# Design review: a minibinder against a DOPA 4,5-dioxygenase family protein

The target was a DOPA 4,5-dioxygenase family protein from Pseudomonadota.

Target sequence: MSEQFPALRALTEIFHYHIHVYYDETSRARAVKLHALIGERFAVQLGRFFDQPVGPHTMAQYEIGFFADQFAQLVPWLMLNHFDLPILLHPNTDQEREDHRGSSFWLGQPVPLLLERLDVSLIAAGHAEPRAVTINSTPTVQA

Starting minibinder sequence: RTKNLSLSEFDLELPIEALKEAKGSDIDEEEIYEPELSYKEFKKAIAAFQKLVEENPGSPDIEQRRATLRKLQKALEVLEREFGKEGRIRIFPN

Here is the predicted structure of the unmutated complex.
Amino acid sequence: MSEQFPALRALTEIFHYHIHVYYDETSRARAVKLHALIGERFAVQLGRFFDQPVGPHTMAQYEIGFFADQFAQLVPWLMLNHFDLPILLHPNTDQEREDHRGSSFWLGQPVPLLLERLDVSLIAAGHAEPRAVTINSTPTVQA
Amino acid sequence: RTKNLSLSEFDLELPIEALKEAKGSDIDEEEIYEPELSYKEFKKAIAAFQKLVEENPGSPDIEQRRATLRKLQKALEVLEREFGKEGRIRIFPN
């Protein structure tokens, strides 16, 4: 009898991580506060606010990039302090669509994503060269 | 016949200056966030970005810019291979 388990994926496939914090007109002030609180506490790449849908995102959002060394502190902190905002967390690998679909998780209510916009053929063509994450926060507050 | 290309938002500075050159200057605010380019426009935008990279070799982000340029060049190859020079490409942050 042959084994039919999928092959395991190595953690070294993960270049870094993103979170996306989603908001609307009524929750924007909370999203702005959370953005500042994260930057004050963690070594991250703070993204800008996209106040209208772009890419696969169906709501306004910003992204925050970070390396594995922040994961064990940042993620639990967000579990306690996401201000009832939807948050997507995903790894970044060569498999961009899967990173957003199956390799991700949510805090709060999931937001619909337009995953078909993450074009598989361009991803397969080596589009996913290692992405730079450049830390742009200067944490001064203990989490 | 439009292919999608997602890039980091920190790589999108390229599209603003290169888009202006490729499209002849009039760009909507919406095009700045999700520009859609013909093959010819995309090729011109890549050439304009390559020139900016070559003229600024000492910038702090030069290695990221070179990596972005390689991604764009590969995307142009894929676009031409799959849809020919009649293909279009849409670019947005991921």
């Amino acid at each position: 009898m042959s084994e039919q388990f999928p092959a395991l994926r190595a953690l070294t496939e993960i270049f870094h991580y993103h979170i996306h914090v989603y908001y609307d007109e009524t929750s924007r002030a909370r999203a702005v506060k959370l953005h500042a609180l994260i930057g004050e506490r963690f070594a991250v790449q703070l993204g800008r606010f996209f106040d209208q849908p772009v890419g696969p995102h169906t709501m306004a959002q910003y992204e925050i990039g970070f390396f594995a060394d922040q994961f064990a502190q940042l993620v639990p902190w967000l579990m306690l302090n996401h201000f009832d905002l939807p948050i997507l967390l995903h790894p970044n690998t060569d498999q961009e669509r899967e990173d957003h679909r199956g390799s991700s998780f949510w805090l709060g209510q999931p937001v619909p994503l337009l995953l078909e916009r993450l074009d598989v053929s361009l991803i397969a063509a080596g589009h996913a060269e290692p992405r730079a994450v450049t830390i742009n926060s200067t944490p001064t507050v203990q989490a | 016949r439009t292919k999608n290309l997602s890039l980091s938002e920190f790589d999108l500075e390229l599209p603003i200056e290169a888009l202006k050159e490729a499209k002849g200057s009039d760009i909507d605010e919406e095009e700045i966030y999700e520009p859609e380019l013909s093959y010819k426009e995309f090729k011109k935008a890549i050439a304009a970005f390559q020139k900016l990279v070559e003229e600024n070799p000492g910038s702090p982000d030069i290695e990221q810019r070179r990596a972005t340029l390689r991604k764009l060049q590969k995307a142009l190859e894929v676009l031409e291979r799959e849809f020919g020079k009649e293909g279009r490409i849409r670019i947005f942050p991921n």

Every structure and outcome here was computed, not measured in an assay.

## Strand 3 and helices 1 and 4

The first design made the swap F92I in the binder's strand 3, where the phenylalanine lay against target G55, P56 and R117. The short version: far worse predicted binding, so the starting design stayed the running best. The variant could not be placed reliably on the target. A branched isoleucine probably could not replace the broad, flat ring against these loops.

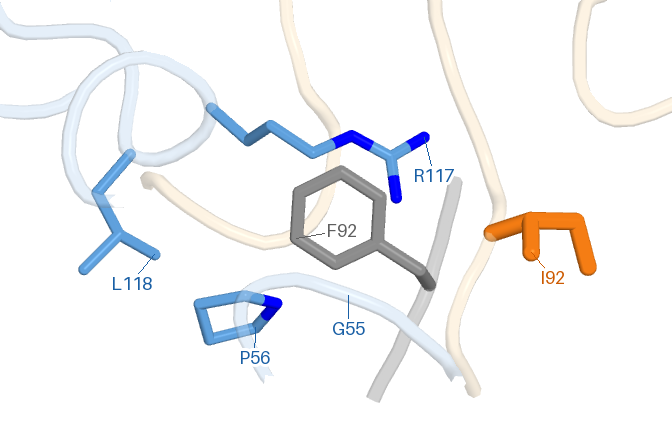
F92I laid onto the earlier design's pose, with the old side chain gray, the new one orange, and target G55, P56, R117 and L118 blue. The close-ups each come from a single predicted structure, whose polar contacts are dashed; some don't hold up in repeat predictions, and the text doesn't count them.

The next design combined E13D and P15V in helix 1 with A67S and K74F in helix 4. Binder E13 and P15 had no stable contacts, while A67 grazed target E129 and K74 grazed target A125. The variant was predicted to bind more tightly than the running best, and all four swaps were kept. D13 formed a salt bridge with target R48, and F74 settled against target L122 and H127; the other two gained no partners. Either new interaction might have helped, but no single swap could be credited.

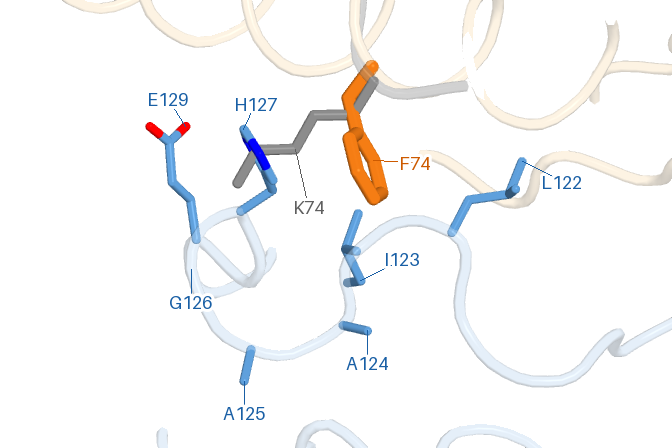
K74F with target L122, A125, H127 and their neighbors.

L12F enlarged a helix 1 leucine that had no consistent target partner. When introduced into this binder, it had essentially no effect on predicted binding and was not kept. The ring only brushed target R48, probably burying too little surface to matter.

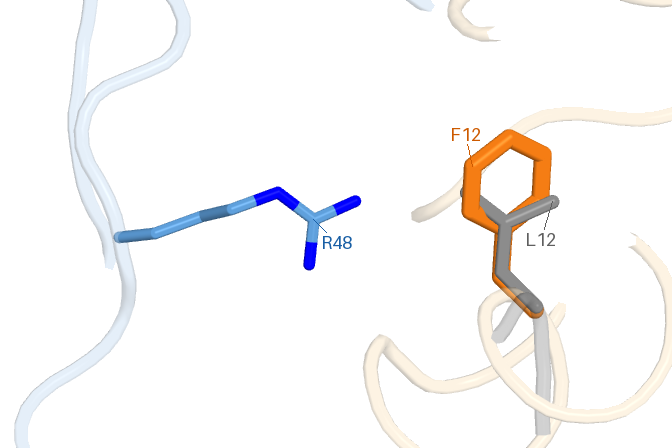
L12F with target R48.

K71N replaced a helix 4 lysine that just reached target E129. Modelled recognition of the target was about the same, and the lysine stayed. The asparagine rested on target H127 and hydrogen-bonded to the backbone of target A128 and E129. Elsewhere, binder L5 and F74 left target L122, and binder F92 left target P56, so gains and losses may have cancelled.

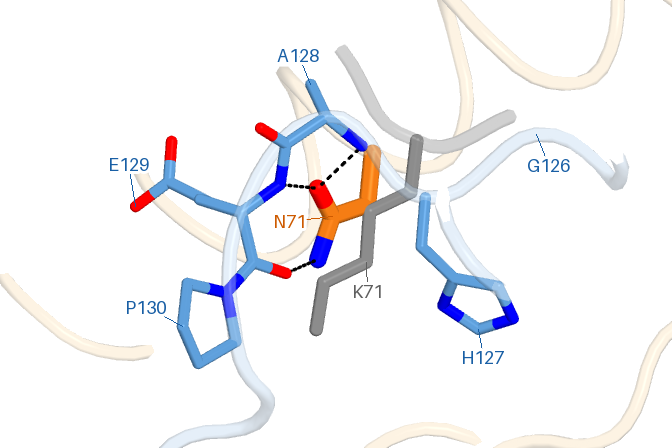
K71N with the target stretch from G126 to P130.

E9S changed a helix 1 glutamate that touched target G47 and F50, hydrogen-bonded to the backbone of target R48, and sat near the negative charge of target E63. The predicted outcome against the running best was a gain, and the swap was carried forward. Serine still touched target F50 and hydrogen-bonded to target E63 through both side chain and backbone. Farther away, binder D61 and Q64 gained contacts with target T134. A small, neutral residue likely relieved the repulsion between two acids and let the binder seat better.

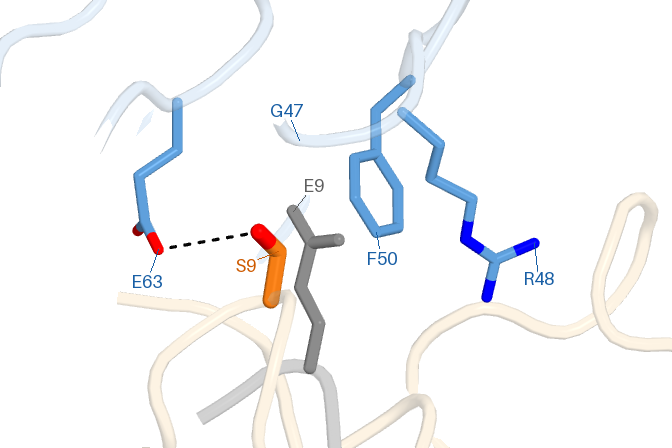
E9S with target G47, R48, F50 and E63.

## Helix 4 and the region around helix 2

K71R exchanged one positive side chain for another at a binder position then close to target R131. Binding-wise, the variant was predicted to be impaired, and it was dropped. The like charges remained close, while binder N4 lost its hydrogen bond to the backbone of target R117 and binder F74 left target L122. The bulkier charged group may have been harder to fit beside another arginine.

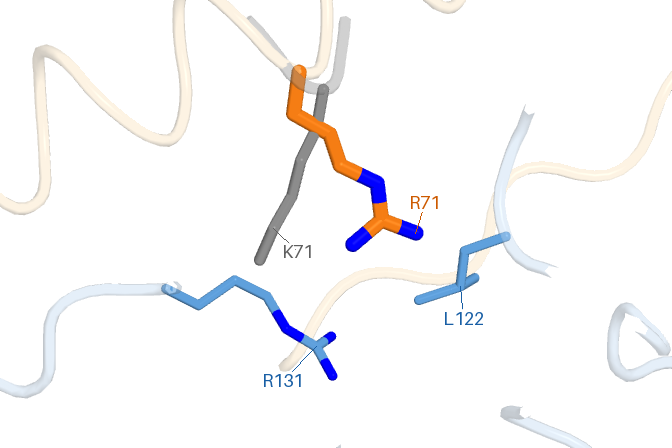
K71R with target L122 and R131.

E34D shortened a binder loop glutamate that hydrogen-bonded to the backbone of target G55 and formed a salt bridge with target R117. In short, predicted binding was far worse, and glutamate stayed. Aspartate held the salt bridge but lost the backbone bond, and binder N4, Q64 and F74 also lost contacts. Glutamate's extra methylene probably let it reach both partners without disturbing the rest of the interface.

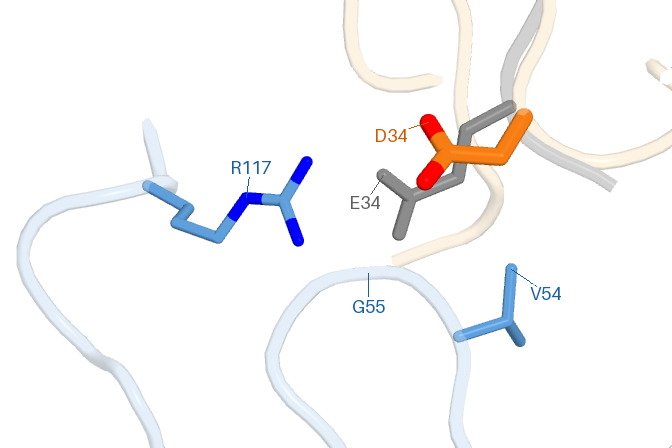
E34D with target V54, G55 and R117.

Q64L replaced a helix 4 glutamine that lay on target A132 and hydrogen-bonded to target Q45 and T134. This variant was predicted to bind less tightly than the running best and was set aside. Leucine kept only the contact with target A132, and binder D61 came away from target T134. The site apparently rewarded the amide's hydrogen bonds, which a hydrocarbon side chain could not supply.

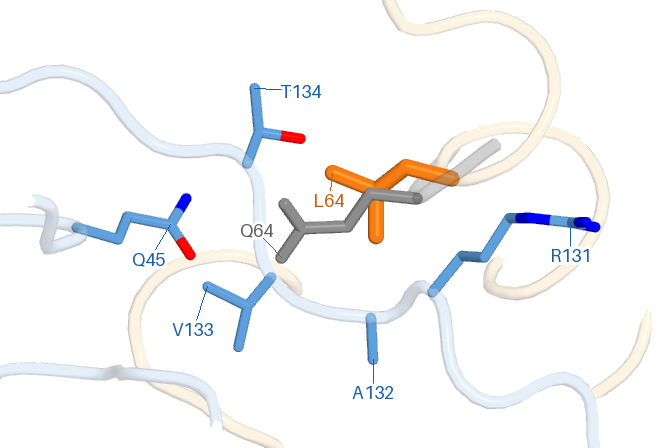
Q64L with target Q45, A132, T134 and neighboring residues.

E29A trimmed a helix 2 glutamate with no lasting target contact. When introduced, it impaired predicted binding and was not kept. Alanine had no partner either, although binder L5 and F74 found new contacts and binder N4 and Q64 lost bonds to the target backbone. Nothing at the swapped position explained the result.

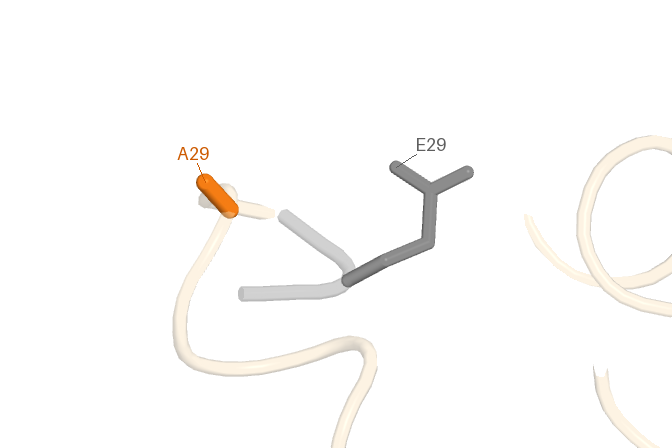
E29A, with the old binder laid onto the new pose and no target residue near enough to draw.

## Helix 1 and the C-terminal end

D13E restored the original residue where the binder's aspartate formed a salt bridge with target R48. Predicted recognition of the target was intact, and the running best retained D13. Glutamate leaned on target R48 without forming the bridge. That suggested the bridge was worth little, at least in this background.

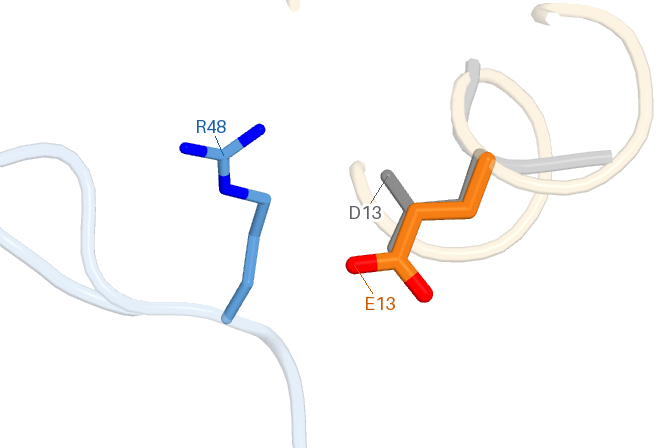
D13E with target R48.

N94H altered the binder's C-terminal residue, which touched and hydrogen-bonded to target E96 and bonded through its backbone to target H57. Against the running best, the computed outcome was a large loss, so asparagine stayed. Histidine kept those interactions and added contacts with target H20 and H100, but binder N4 lost its bond to target R117 and binder F74 left target L122. Fitting a ring among the target's histidines may have displaced other parts of the binder.

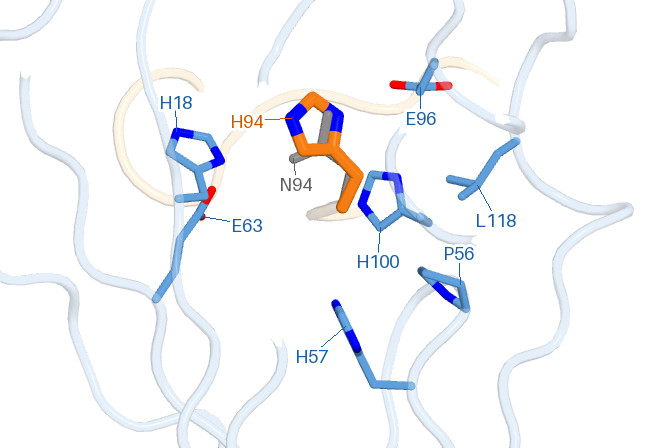
N94H with target H18, H57, E96, H100 and nearby residues.

Another design combined F10K, Q64R, L79F and F92I. Binder F10 lay across target Q45 to G47 and E63 to G65, and binder Q64 engaged target Q45, A132 and T134. Binder L79 had no regular partner, while F92 covered target G55, P56 and R117. Predicted binding was severely impaired, and the set was discarded. No dependable bound arrangement emerged. F92I had done similar damage alone and might have sufficed here, so the other swaps could not be judged.

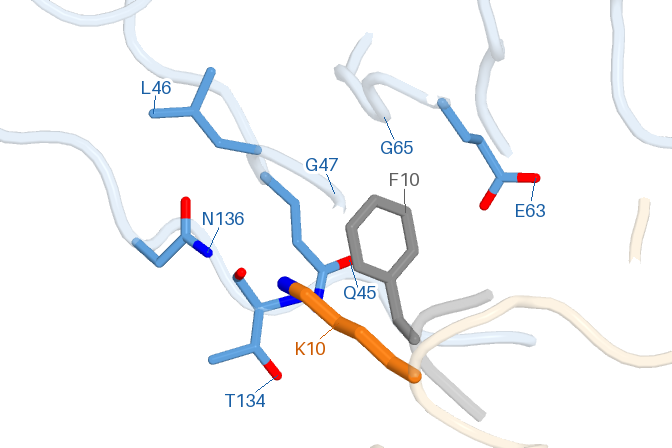
F10K laid onto the earlier design's pose, with target Q45, L46, G47, E63 and G65 among the residues drawn.

F10Y added a hydroxyl to that same helix 1 ring, which spanned target Q45 to G47 and E63 to G65. The short version: better predicted binding, and the variant became the running best. Tyrosine had steady contact only with target Q45, so the contacts did not explain the gain. A more polar aromatic group may have suited this partly polar patch.

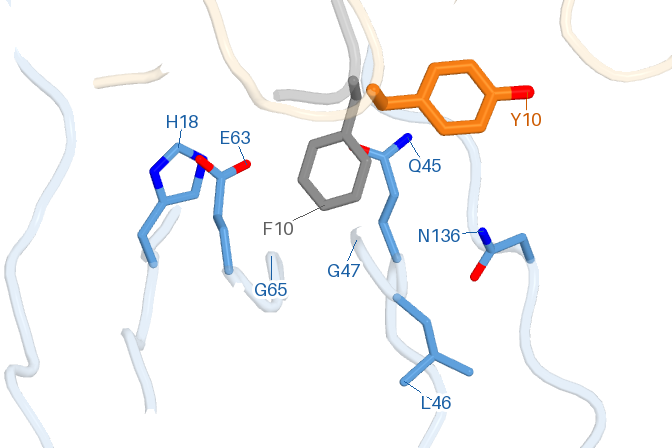
F10Y with target H18, Q45, L46, G47, E63, G65 and N136.

## Binder surfaces facing the target's loops

E63Y replaced the binder's own E63, in helix 4, which only skimmed target A132. The variant was predicted to bind about as tightly as the running best and was not adopted. Tyrosine made the same glancing contact, suggesting that the position was too peripheral to benefit from a ring.

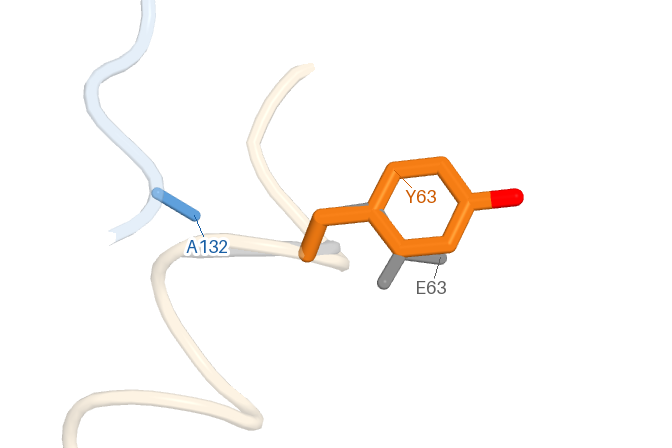
Binder swap E63Y with target A132.

L5V, Y33G, E63Q and R90E were then made together in the binder. L5 rested on target L122, and Y33 covered target F50, Q52 and V54 while hydrogen-bonding to the backbone of target D51. Binder E63 grazed target A132, and R90 sat near the like charge of target R117. Together the swaps greatly impaired predicted binding, and none was kept. E90 gained a salt bridge with target R117, but V5 and Q63 had no stable partners, G33 scarcely reached target V54, and binder K3 lost target D119 and S121. Lost packing plausibly outweighed the new charge pair, though no swap was isolated.

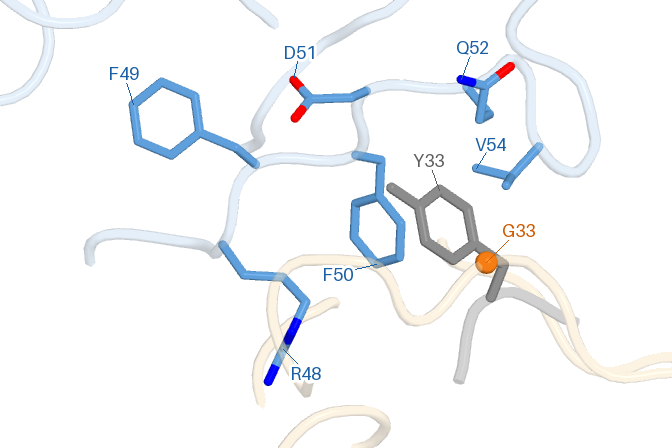
Y33G with target R48 to Q52 and V54.

The next design combined L7R, L12Y, D13Y and E34D. Binder L7 had no steady partner, L12 by now lay on target F50, D13 paired with target R48, and E34 engaged target V54, G55 and R117. Modelled recognition was far poorer, and the running best stood. R7 brushed target H127 and R131, both tyrosines touched target F50, and Y13 lay on target R48 without a salt bridge. D34 kept both polar interactions this time but left target V54, while binder K3 and L5 lost their usual partners. E34D was a likely contributor given its result alone, but the others were not cleared.

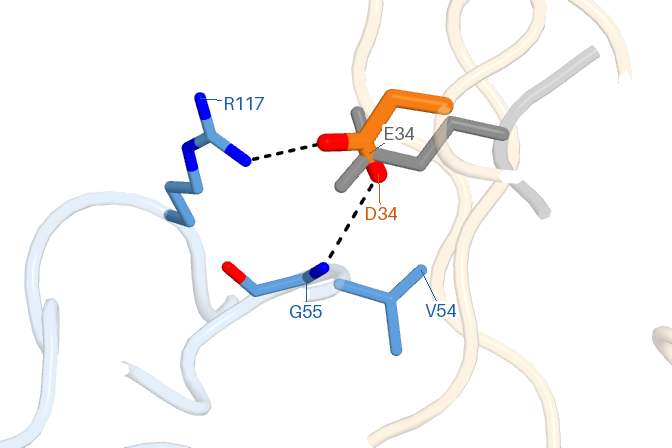
E34D in the combined design, with target V54, G55 and R117.

S9R placed a long, positive side chain where the binder's serine nestled against target E63 and bonded to it through the backbone. The predicted outcome against the running best was a large loss, and serine stayed. Arginine lay against the like-charged target R48 instead, while binder Y10 left target Q45 and binder L12 left target F50. Bulk and repulsion probably combined to unseat helix 1.

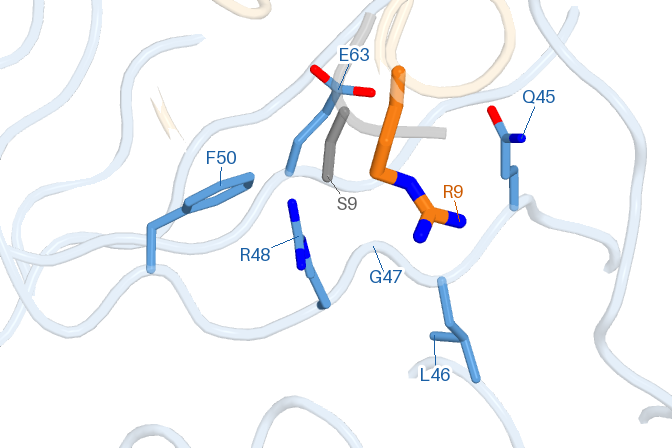
S9R with target Q45 to R48, F50 and E63.

L12Q put a polar amide in place of the binder leucine resting on target F50. Binding-wise, the variant was predicted to be impaired, and leucine was retained. Glutamine found no stable partner, and binder I32, Y33 and E34 each lost an interaction with the same target loop. A nonpolar side chain against target F50 likely helped hold that region together.

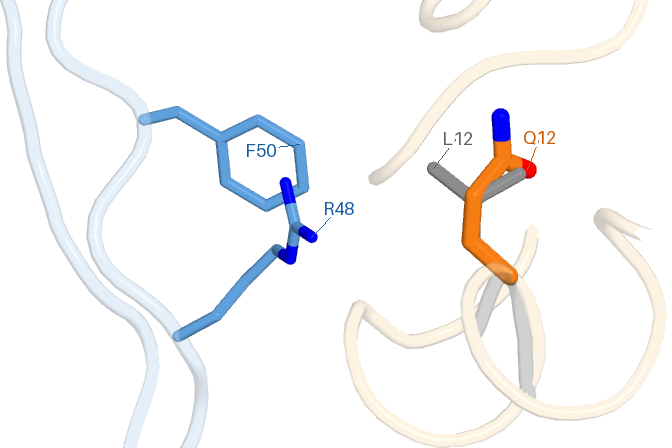
L12Q with target R48 and F50.

## The whole interface

The best design overall carried E9S, F10Y, E13D, P15V, A67S and K74F. It was predicted to bind far better than the start, with a confidently modelled interface.

Final sequence: RTKNLSLSSYDLDLVIEALKEAKGSDIDEEEIYEPELSYKEFKKAIAAFQKLVEENPGSPDIEQRRSTLRKLQFALEVLEREFGKEGRIRIFPN

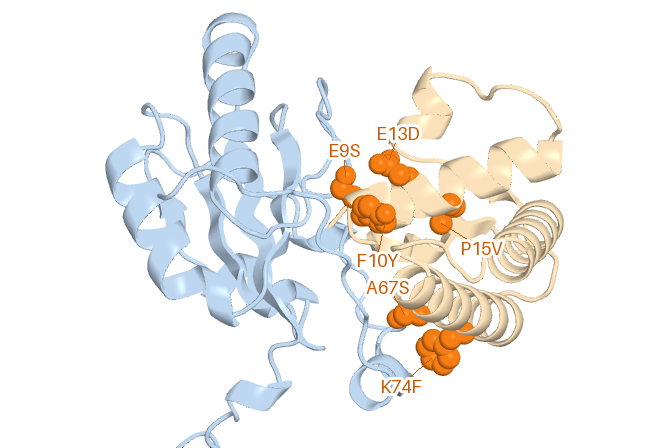
The final complex, with the target pale blue, the binder pale orange and the side chains that differ from the start as orange spheres.

The predictions favored a binder that covered the target loop from F50 to P56 with aromatic and nonpolar side chains. Single swaps supported phenylalanine at binder position 92 and leucine at 12, while the case for Y33 rested on its contacts and a combined design. In helix 1, they favored a small, neutral hydrogen-bonding residue at 9, facing target E63, and tyrosine over phenylalanine at 10. The preferred polar anchors were glutamate at 34, reaching target G55 and R117; glutamine at 64, for target Q45 and T134; and a compact asparagine at 94, beside target E96. Binder position 13 accepted either acid, and 63 tolerated tyrosine.

The predictions argued against long, charged side chains at binder position 9, a shorter acid at 34, isoleucine at 92 and histidine at 94. Glutamine at 12, alanine at 29, leucine at 64 and arginine at 71 were also unfavorable. Extra contacts at one residue were a poor guide to predicted binding when established ones were lost elsewhere.